Biochemist: The target, an immunity protein from Gammaproteobacteria, offers a largely helical surface where greasy side chains sit among charges and exposed backbone. How does a nanobody cover the greasy parts while satisfying the polar ones?

Target: MIDFQTMFEKESVSDIVSFFAGSAKGIGYPQLDNFFVRYRFDVIGDGELLEVFDDLLKSGVVEWGEKMLVKKGPNWKEPQFVIEKKYGS

Starting nanobody: QVQLQESGGGLVQPGGSLRLSCAASGSISSSKRTGWYRQAPGKQREPVAISRTGGSPRYAEPVKGRFTISRDNAQNKVYLQMNSLKPEDTAVYYCWLKDLGRLTQSWGQGTQVTVSS

Co-folded model of the target and the binder:
């Protein structure tokens, strides 16, 4: 069981997005955004996710799949907190 | 960009109710996330209520149980029903919309809500 509360509190938006893009099937962007509504409620309207996600697309860290799916891009790297198993898996 | 226009603000006594409306210039289909923010004098703008995809809306703790966000996709309107109003609810209220497909967001101009005896 992943401790999402702590992960969202401690990790960058870039690393969190990379984490979800790296899951077995990736994540739909509406569901990714739901996680930020849940765990980053107070700052969701400042536009950081929108800006960071655009940067990750342009740099090839993530890419679009079908139906707004967010998946690994050619430059994707496993986030360090995953390598260290900081929050479970 | 979707344009947003709020209405329904005003002066109300403590314990009263108001319903805010927000007219959107374009479709507010399921790819659009909607919300309400507020800003009291001297404070930062803060979220009040934000819709979620496939789930119930999230509310700020001070308004849980008193405020309800809803929407009418056919009329492209978003609503905030505010019950049991308190003086600390006094603020300018902003409609907010995020277009999940285009990765953009829009803000309304704001409507004043004043809760005072």
């Amino acid at each position: 069981m992943i401790d999402f509360q702590t992960m969202f509190e401690k990790e960058s938006v870039s690393d969190i997005v990379s984490f979800f893009a790296g899951s077995a099937k990736g994540i739909g962007y509406p569901q990714l955004d739901n996680f930020f509504v849940r765990y980053r409620f107070d700052v969701i309207g400042d536009g950081e996710l929108l800006e960071v996600f655009d940067d990750l697309l342009k740099s090839g860290v993530v890419e679009w799949g079908e139906k707004m799916l967010v998946k690994k891009g050619p430059n994707w790297k496993e986030p360090q907190f995953v390598i260290e198993k900081k929050y479970g898996s | 960009q979707v344009q947003l226009q709020e209405s329904g603000g005003g002066l109300v006594q403590p314990g009263g109710s108001l319903r805010l409306s927000c007219a959107a210039s374009g479709s507010i289909s399921s790819s659009k996330r909607t919300g309400w923010y507020r800003q009291a004098p001297g404070k930062q703008r803060e979220p009040v209520a934000i819709s979620r995809t496939g789930g119930s809306p999230r509310y700020a703790e001070p308004v849980k149980g008193r405020f309800t966000i809803s929407r009418d996709n056919a009329q492209n309107k978003v609503y905030l029903q505010m019950n049991s109003l308190k003086p600390e609810d006094t603020a300018v209220y902003y409609c907010w919309l995020k277009d999940l497909g285009r990765l953009t967001q829009s803000w309304g101009q704001g409507t004043q809500v004043t809760v005072s005896s």

Structural biologist: We can compare candidates, each against the best design so far, the parent sequence. All structures and binding effects here are a model's predictions, not measurements. Numbering is sequential along each chain, not an antibody scheme, and substitutions are always in the nanobody.

Biochemist: Would R33→Y + L103→F outcompete the parent sequence?

Structural biologist: No, it is predicted to lose badly. R33 in CDR1 forms a salt bridge with target D33 and hydrogen bonds to target N34 and the P30 backbone. L103 in CDR3 rests on target Y29, L50 and F53. The candidate has no reliable pose. Tyrosine cannot keep the salt bridge, but either substitution could be responsible.

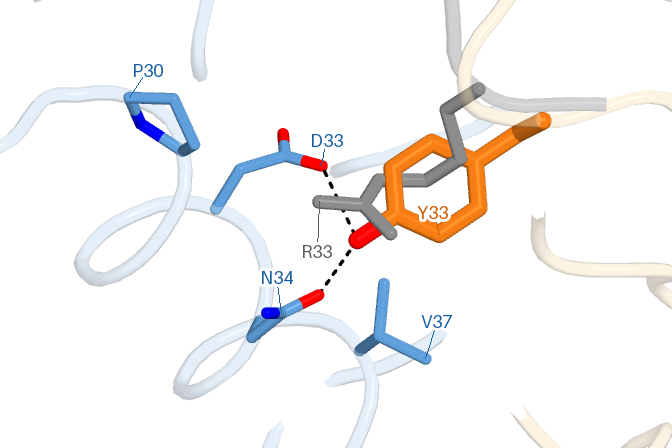
R33→Y beside target P30, D33, N34 and V37, with the old side chain gray, the new orange and target residues blue. Here and below, any dashes link polar atoms that lie close in one sampled model; the description keeps to bonds found in a majority of the models.

Biochemist: Would G54→D help or hurt?

Structural biologist: Hurt, severely, in the prediction, which finds no convincing complex. G54 in CDR2 has no steady target contact, so contacts don't explain this. Perhaps the loop needs glycine's backbone freedom.

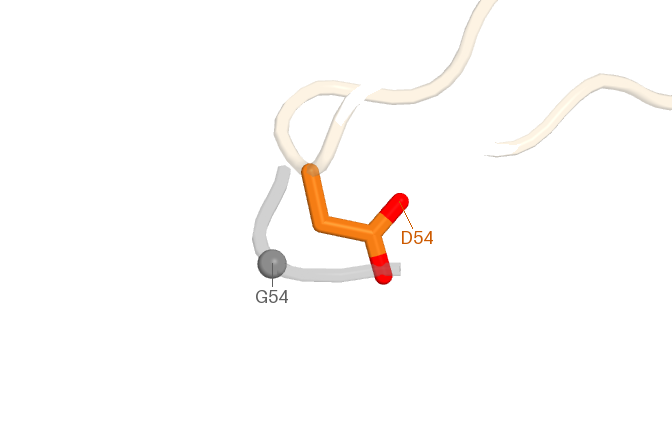
G54→D, with no target residue near enough to draw.

Biochemist: Would S51→N + Y59→N bind less well?

Structural biologist: Yes, far less well, as modelled. In CDR2, position 51 stays off the target and 59 only grazes target F41, before and after. Neighbouring R58 stops packing against target R38, so the harm may be indirect.

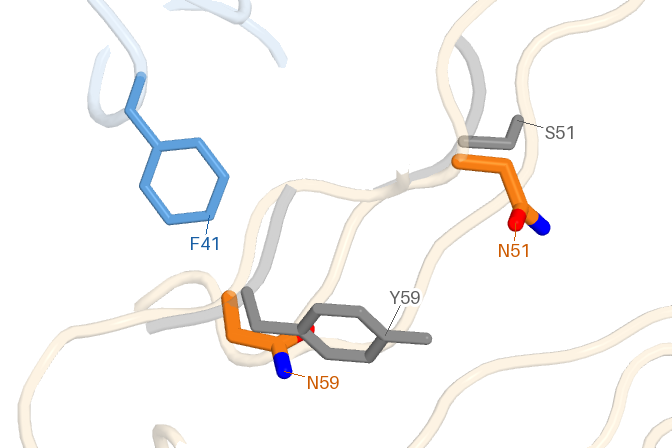
S51→N + Y59→N, with target F41.

Biochemist: Is binding lost with L100→V + L103→G?

Structural biologist: Yes, predicted binding falls sharply, with no dependable pose. These CDR3 leucines share target Y29, and L100 also covers target P30 and D33. Shortening one and removing the other's side chain probably strips away hydrophobic packing.

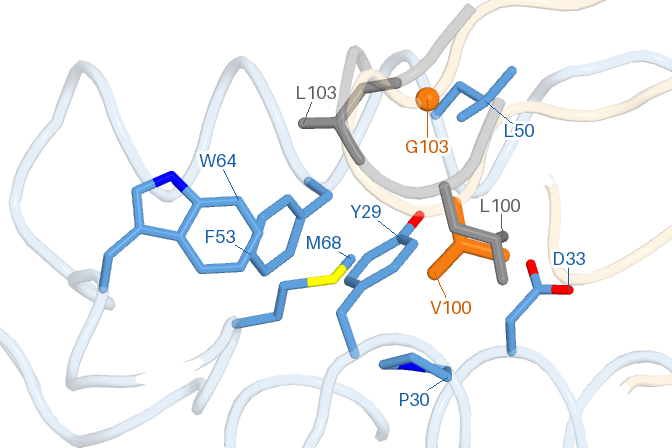
L100→V + L103→G laid onto the earlier pose, with target Y29, P30, D33, L50, F53, W64 and M68.

Biochemist: Would T53→F + W96→L beat the parent sequence?

Structural biologist: No, it is expected to lose heavily and cannot be placed reliably. T53 in CDR2 sits against target P30, its backbone hydrogen bonding to target N34, while W96 in CDR3 lies over target G45. Phenylalanine may crowd the first spot, or leucine leave the second uncovered.

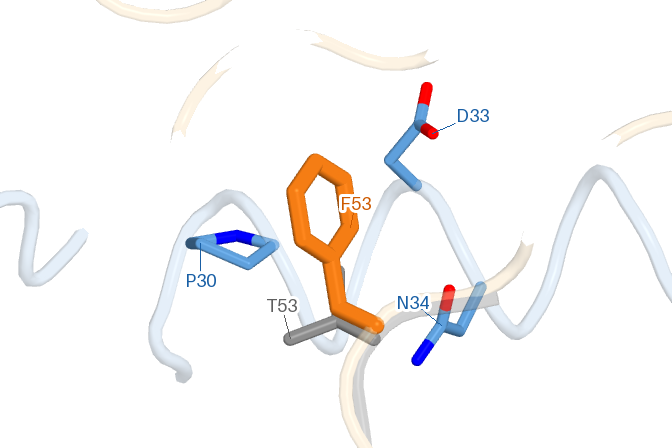
T53→F, with target P30, D33 and N34.

Biochemist: Does R58→Y help or hurt?

Structural biologist: The prediction says it hurts greatly. R58 in CDR2 hydrogen bonds to the backbone of target V37 and R38 and lies against both and F41. Tyrosine yields no trustworthy pose, perhaps because a rigid ring cannot follow arginine's path.

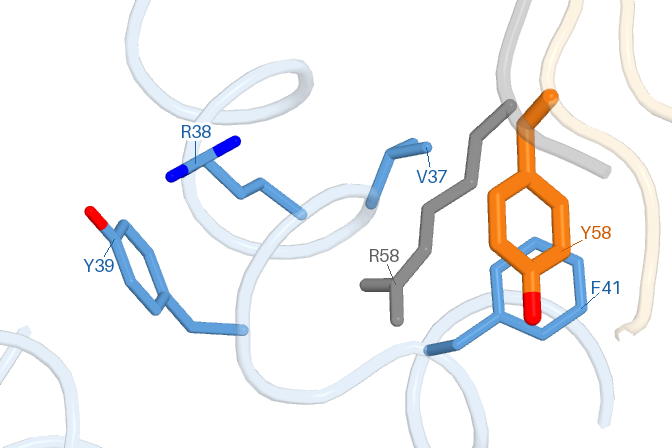
R58→Y, with target V37, R38, Y39 and F41.

Biochemist: Would R52→L bind less well?

Structural biologist: No, it is predicted to bind better. In CDR2, R52 touches only target V37, whereas leucine also nestles against target N34 and R38. It probably suits this nonpolar spot and removes a positive charge near the target's arginine. This becomes the parent sequence.

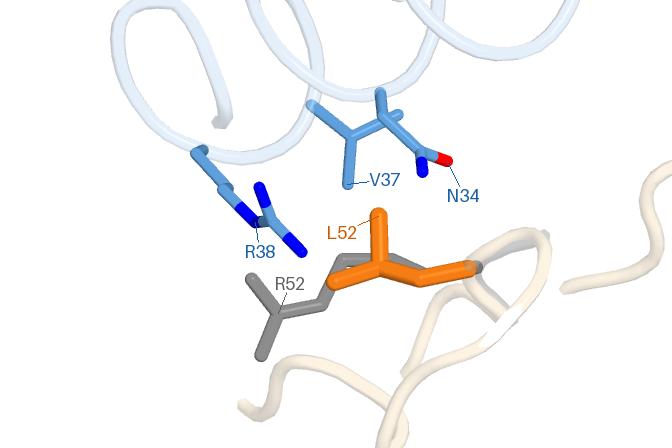
R52→L, with target N34, V37 and R38.

Biochemist: Is binding lost with K98→E?

Structural biologist: Yes, computed binding drops steeply, and no clear pose remains. K98 in CDR3 lies along target L50 and forms a salt bridge with target D33. Glutamate presumably turns that attraction into repulsion.

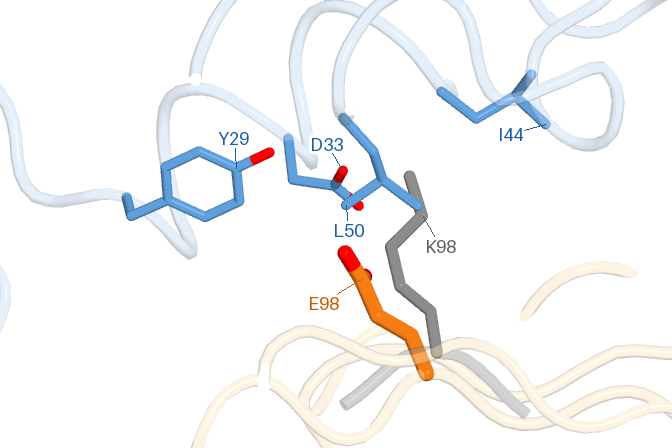
K98→E laid onto the earlier pose, with target Y29, D33, I44 and L50.

Biochemist: Would T53→S outcompete the parent sequence?

Structural biologist: No, it is predicted to trail far behind. Serine loses the packing on target P30 and the backbone hydrogen bond to target N34, which it now only brushes. Threonine's methyl group may be what seats the loop.

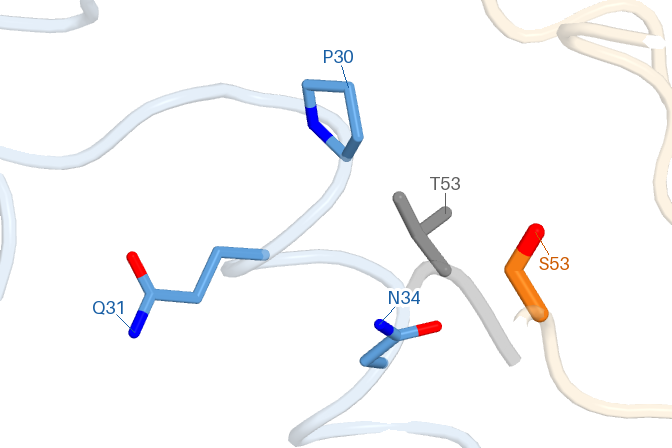
T53→S, with target P30, Q31 and N34.

Biochemist: Would T53→S + G54→D help or hurt?

Structural biologist: Hurt considerably, by the prediction. Neither position holds the target now. Nanobody R33 and R58 also lose contacts with target V37, and L52 with target N34, suggesting the disturbance spreads.

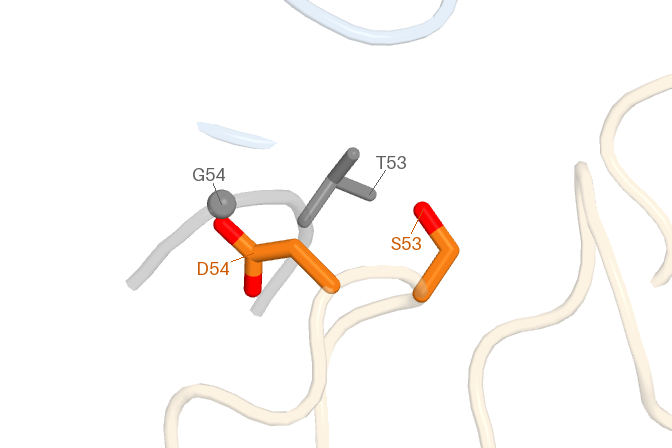
T53→S + G54→D, with the old binder laid onto the new pose and no target residue near enough to draw.

Biochemist: Would R33→T bind less well?

Structural biologist: Yes, much less well in the model, with no credible pose. Threonine is short and uncharged, so it presumably cannot replace the salt bridge to target D33 or the surrounding hydrogen bonds. Here the loss traces to R33 alone.

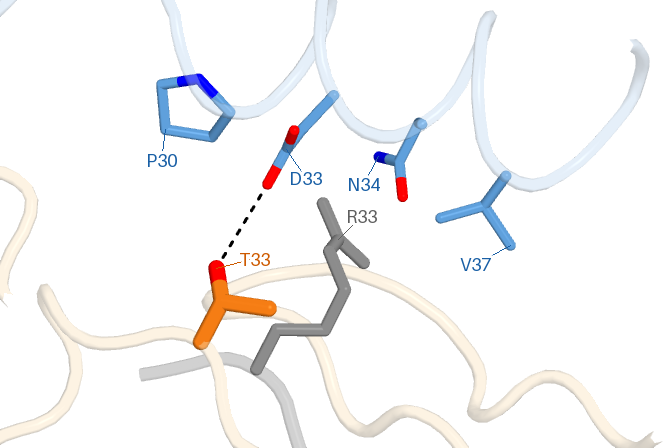
R33→T, with target P30, D33, N34 and V37.

Biochemist: Is binding lost with S31→L + G101→R?

Structural biologist: No, predicted binding improves. In CDR1, S31 only skims target M68, while leucine packs against it, a natural hydrophobic pairing. Position 101 in CDR3 barely reaches that methionine either way, and L103 slips off target L50. Leucine's contact is a plausible explanation, but neither substitution appears alone. Both join the parent sequence.

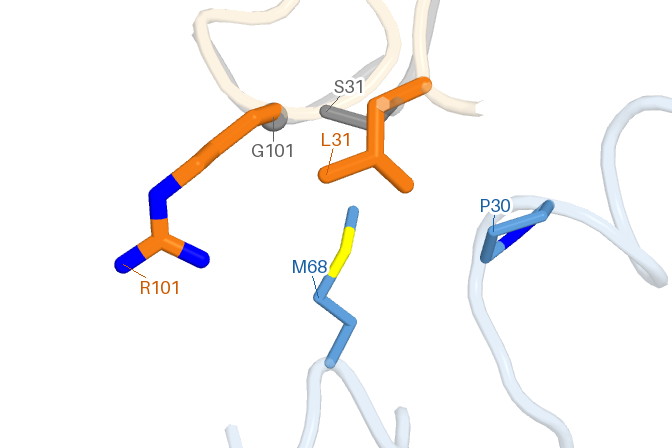
S31→L + G101→R, with target P30 and M68.

Biochemist: Would T53→S + G54→D outcompete this new parent sequence?

Structural biologist: No, it is expected to lose. Serine hydrogen bonds to target N34 through both backbone and side chain, but leaves target P30. D54 finds no partner, and R58 loses its bond to the target V37 backbone. The extra polar contact apparently doesn't compensate.

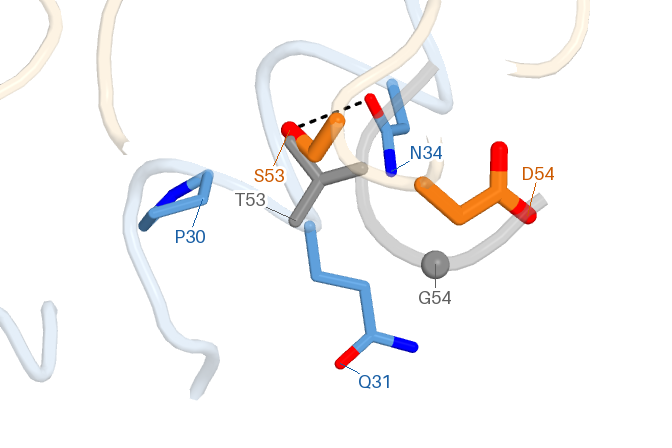
T53→S + G54→D, with target P30, Q31 and N34.

Biochemist: Does T53→S alone help or hurt here?

Structural biologist: It hurts in the prediction, though less drastically than before. Serine again gives up target P30 and scarcely meets target N34, supporting a role for the methyl.

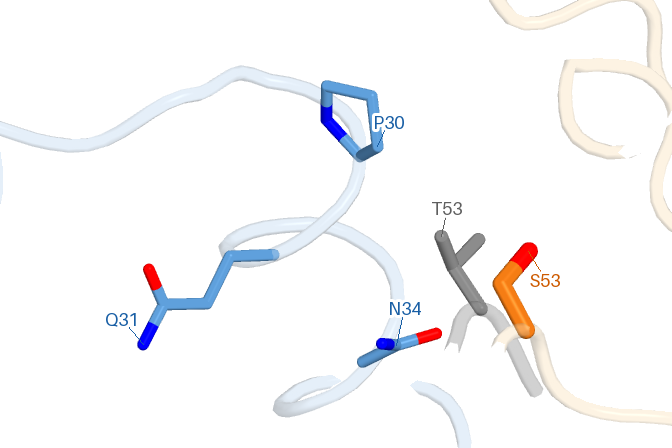
T53→S, with target P30, Q31 and N34.

Biochemist: Would S30→D bind less well?

Structural biologist: No, about as well, as computed. Neither residue at this CDR1 position engages the target, which may be why a charge is tolerated. L103 regains target L50 without evident benefit, and the parent sequence stays.

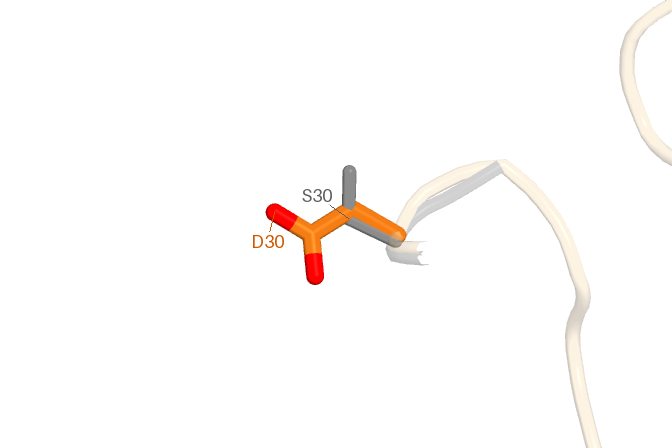
S30→D, with no target residue near enough to draw.

Biochemist: Is binding lost with T53→S + R58→E?

Structural biologist: Yes, predicted binding declines. Glutamate trades arginine's backbone hydrogen bonds for a salt bridge with target R38, and nanobody I50 and W96 pick up target I44. But serine loses threonine's contacts, and R33 and K98 lose some packing. Since T53→S hurts alone, glutamate's share is unclear.

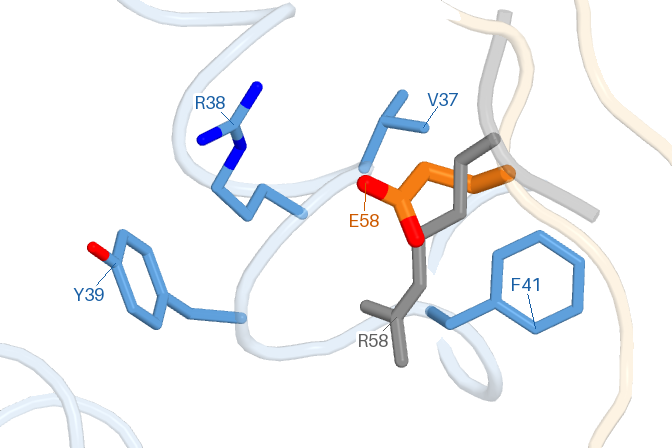
R58→E, with target V37, R38, Y39 and F41.

Biochemist: Would L52→T + T53→S beat the parent sequence?

Structural biologist: No, the model puts it behind. The shorter T52 keeps target V37 but misses N34, and S53 again loses its hold on target P30 and N34. Packing thins at both positions, though serine could account for the decline.

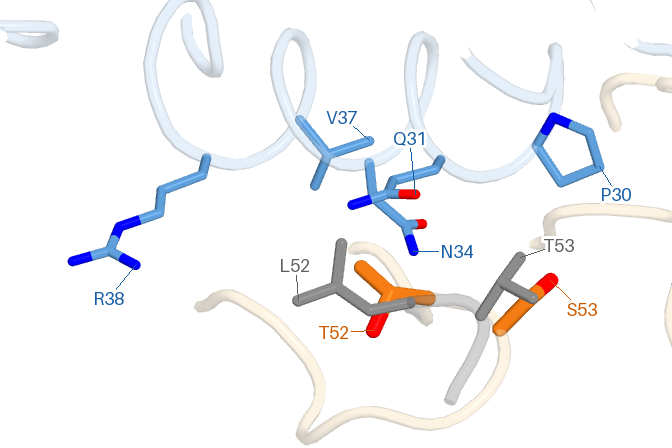
L52→T + T53→S, with target P30, Q31, N34, V37 and R38.

Biochemist: Would G54→D + R58→E help or hurt?

Structural biologist: Hurt, according to the prediction. E58 again swaps the backbone bonds for a bridge to target R38, and D54 touches nothing steadily. T53 gains contacts with target N34, and I50 with target I44, yet these don't rescue it. G54→D was harmful alone earlier, so glutamate may not be to blame.

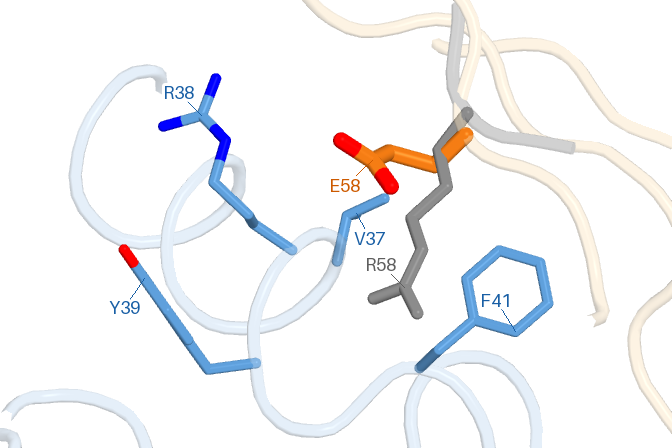
R58→E, with target V37, R38, Y39 and F41.

Biochemist: Would Q105→S bind less well?

Structural biologist: Yes, it is predicted to bind more weakly. Q105 in CDR3 hydrogen bonds to the target G45 backbone and leans on target L50. Serine, probably too short, loses the bond and hardly reaches L50. L103 recovers that contact, but T53 loses target P30.

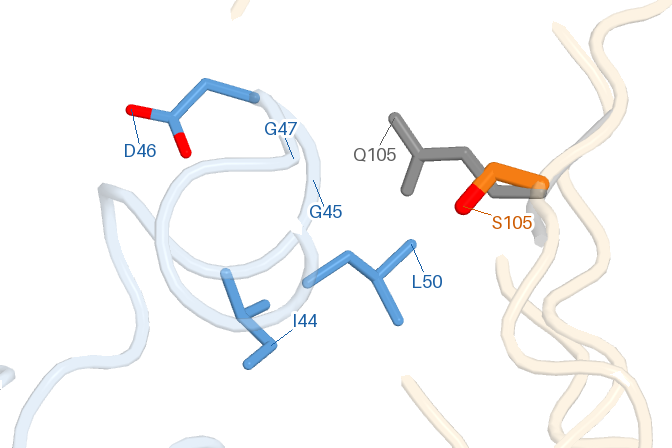
Q105→S, with target I44, G45, D46, G47 and L50.

Biochemist: Which design comes out best, and what does this target want?

Structural biologist: The one carrying S31→L + R52→L + G101→R, which has a confidently modelled interface and is predicted to bind better than the start.

Final nanobody: QVQLQESGGGLVQPGGSLRLSCAASGSISSLKRTGWYRQAPGKQREPVAISLTGGSPRYAEPVKGRFTISRDNAQNKVYLQMNSLKPEDTAVYYCWLKDLRRLTQSWGQGTQVTVSS

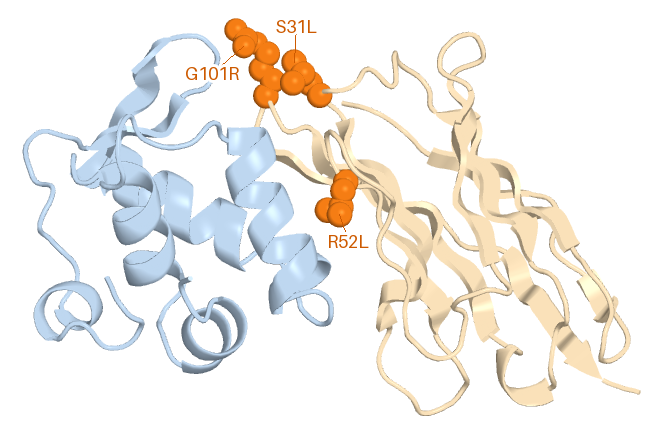
The whole final complex, target pale blue and binder pale orange, with side chains that differ from the start as orange spheres.

Structural biologist: The predictions favor long, positive side chains at nanobody positions 33 and 98, paired with target D33. They favor R58 and Q105 reaching the target's backbone, threonine at 53 against target P30, and leucine at 52 against target N34 and V37.

Less directly, they support L31 on target M68, and L100 and L103 around target Y29. The modelled interface also uses nanobody Y37, W96 and W107 over target G45, and P47 and I50 on target F41, though none is varied alone.

They disfavor removing or reversing the charges facing target D33, shortening 53 or 105, tyrosine at 58 and aspartate at 54. Lacking a target contact does not make a position free to change: 30 tolerates aspartate in these predictions, while 54 does not.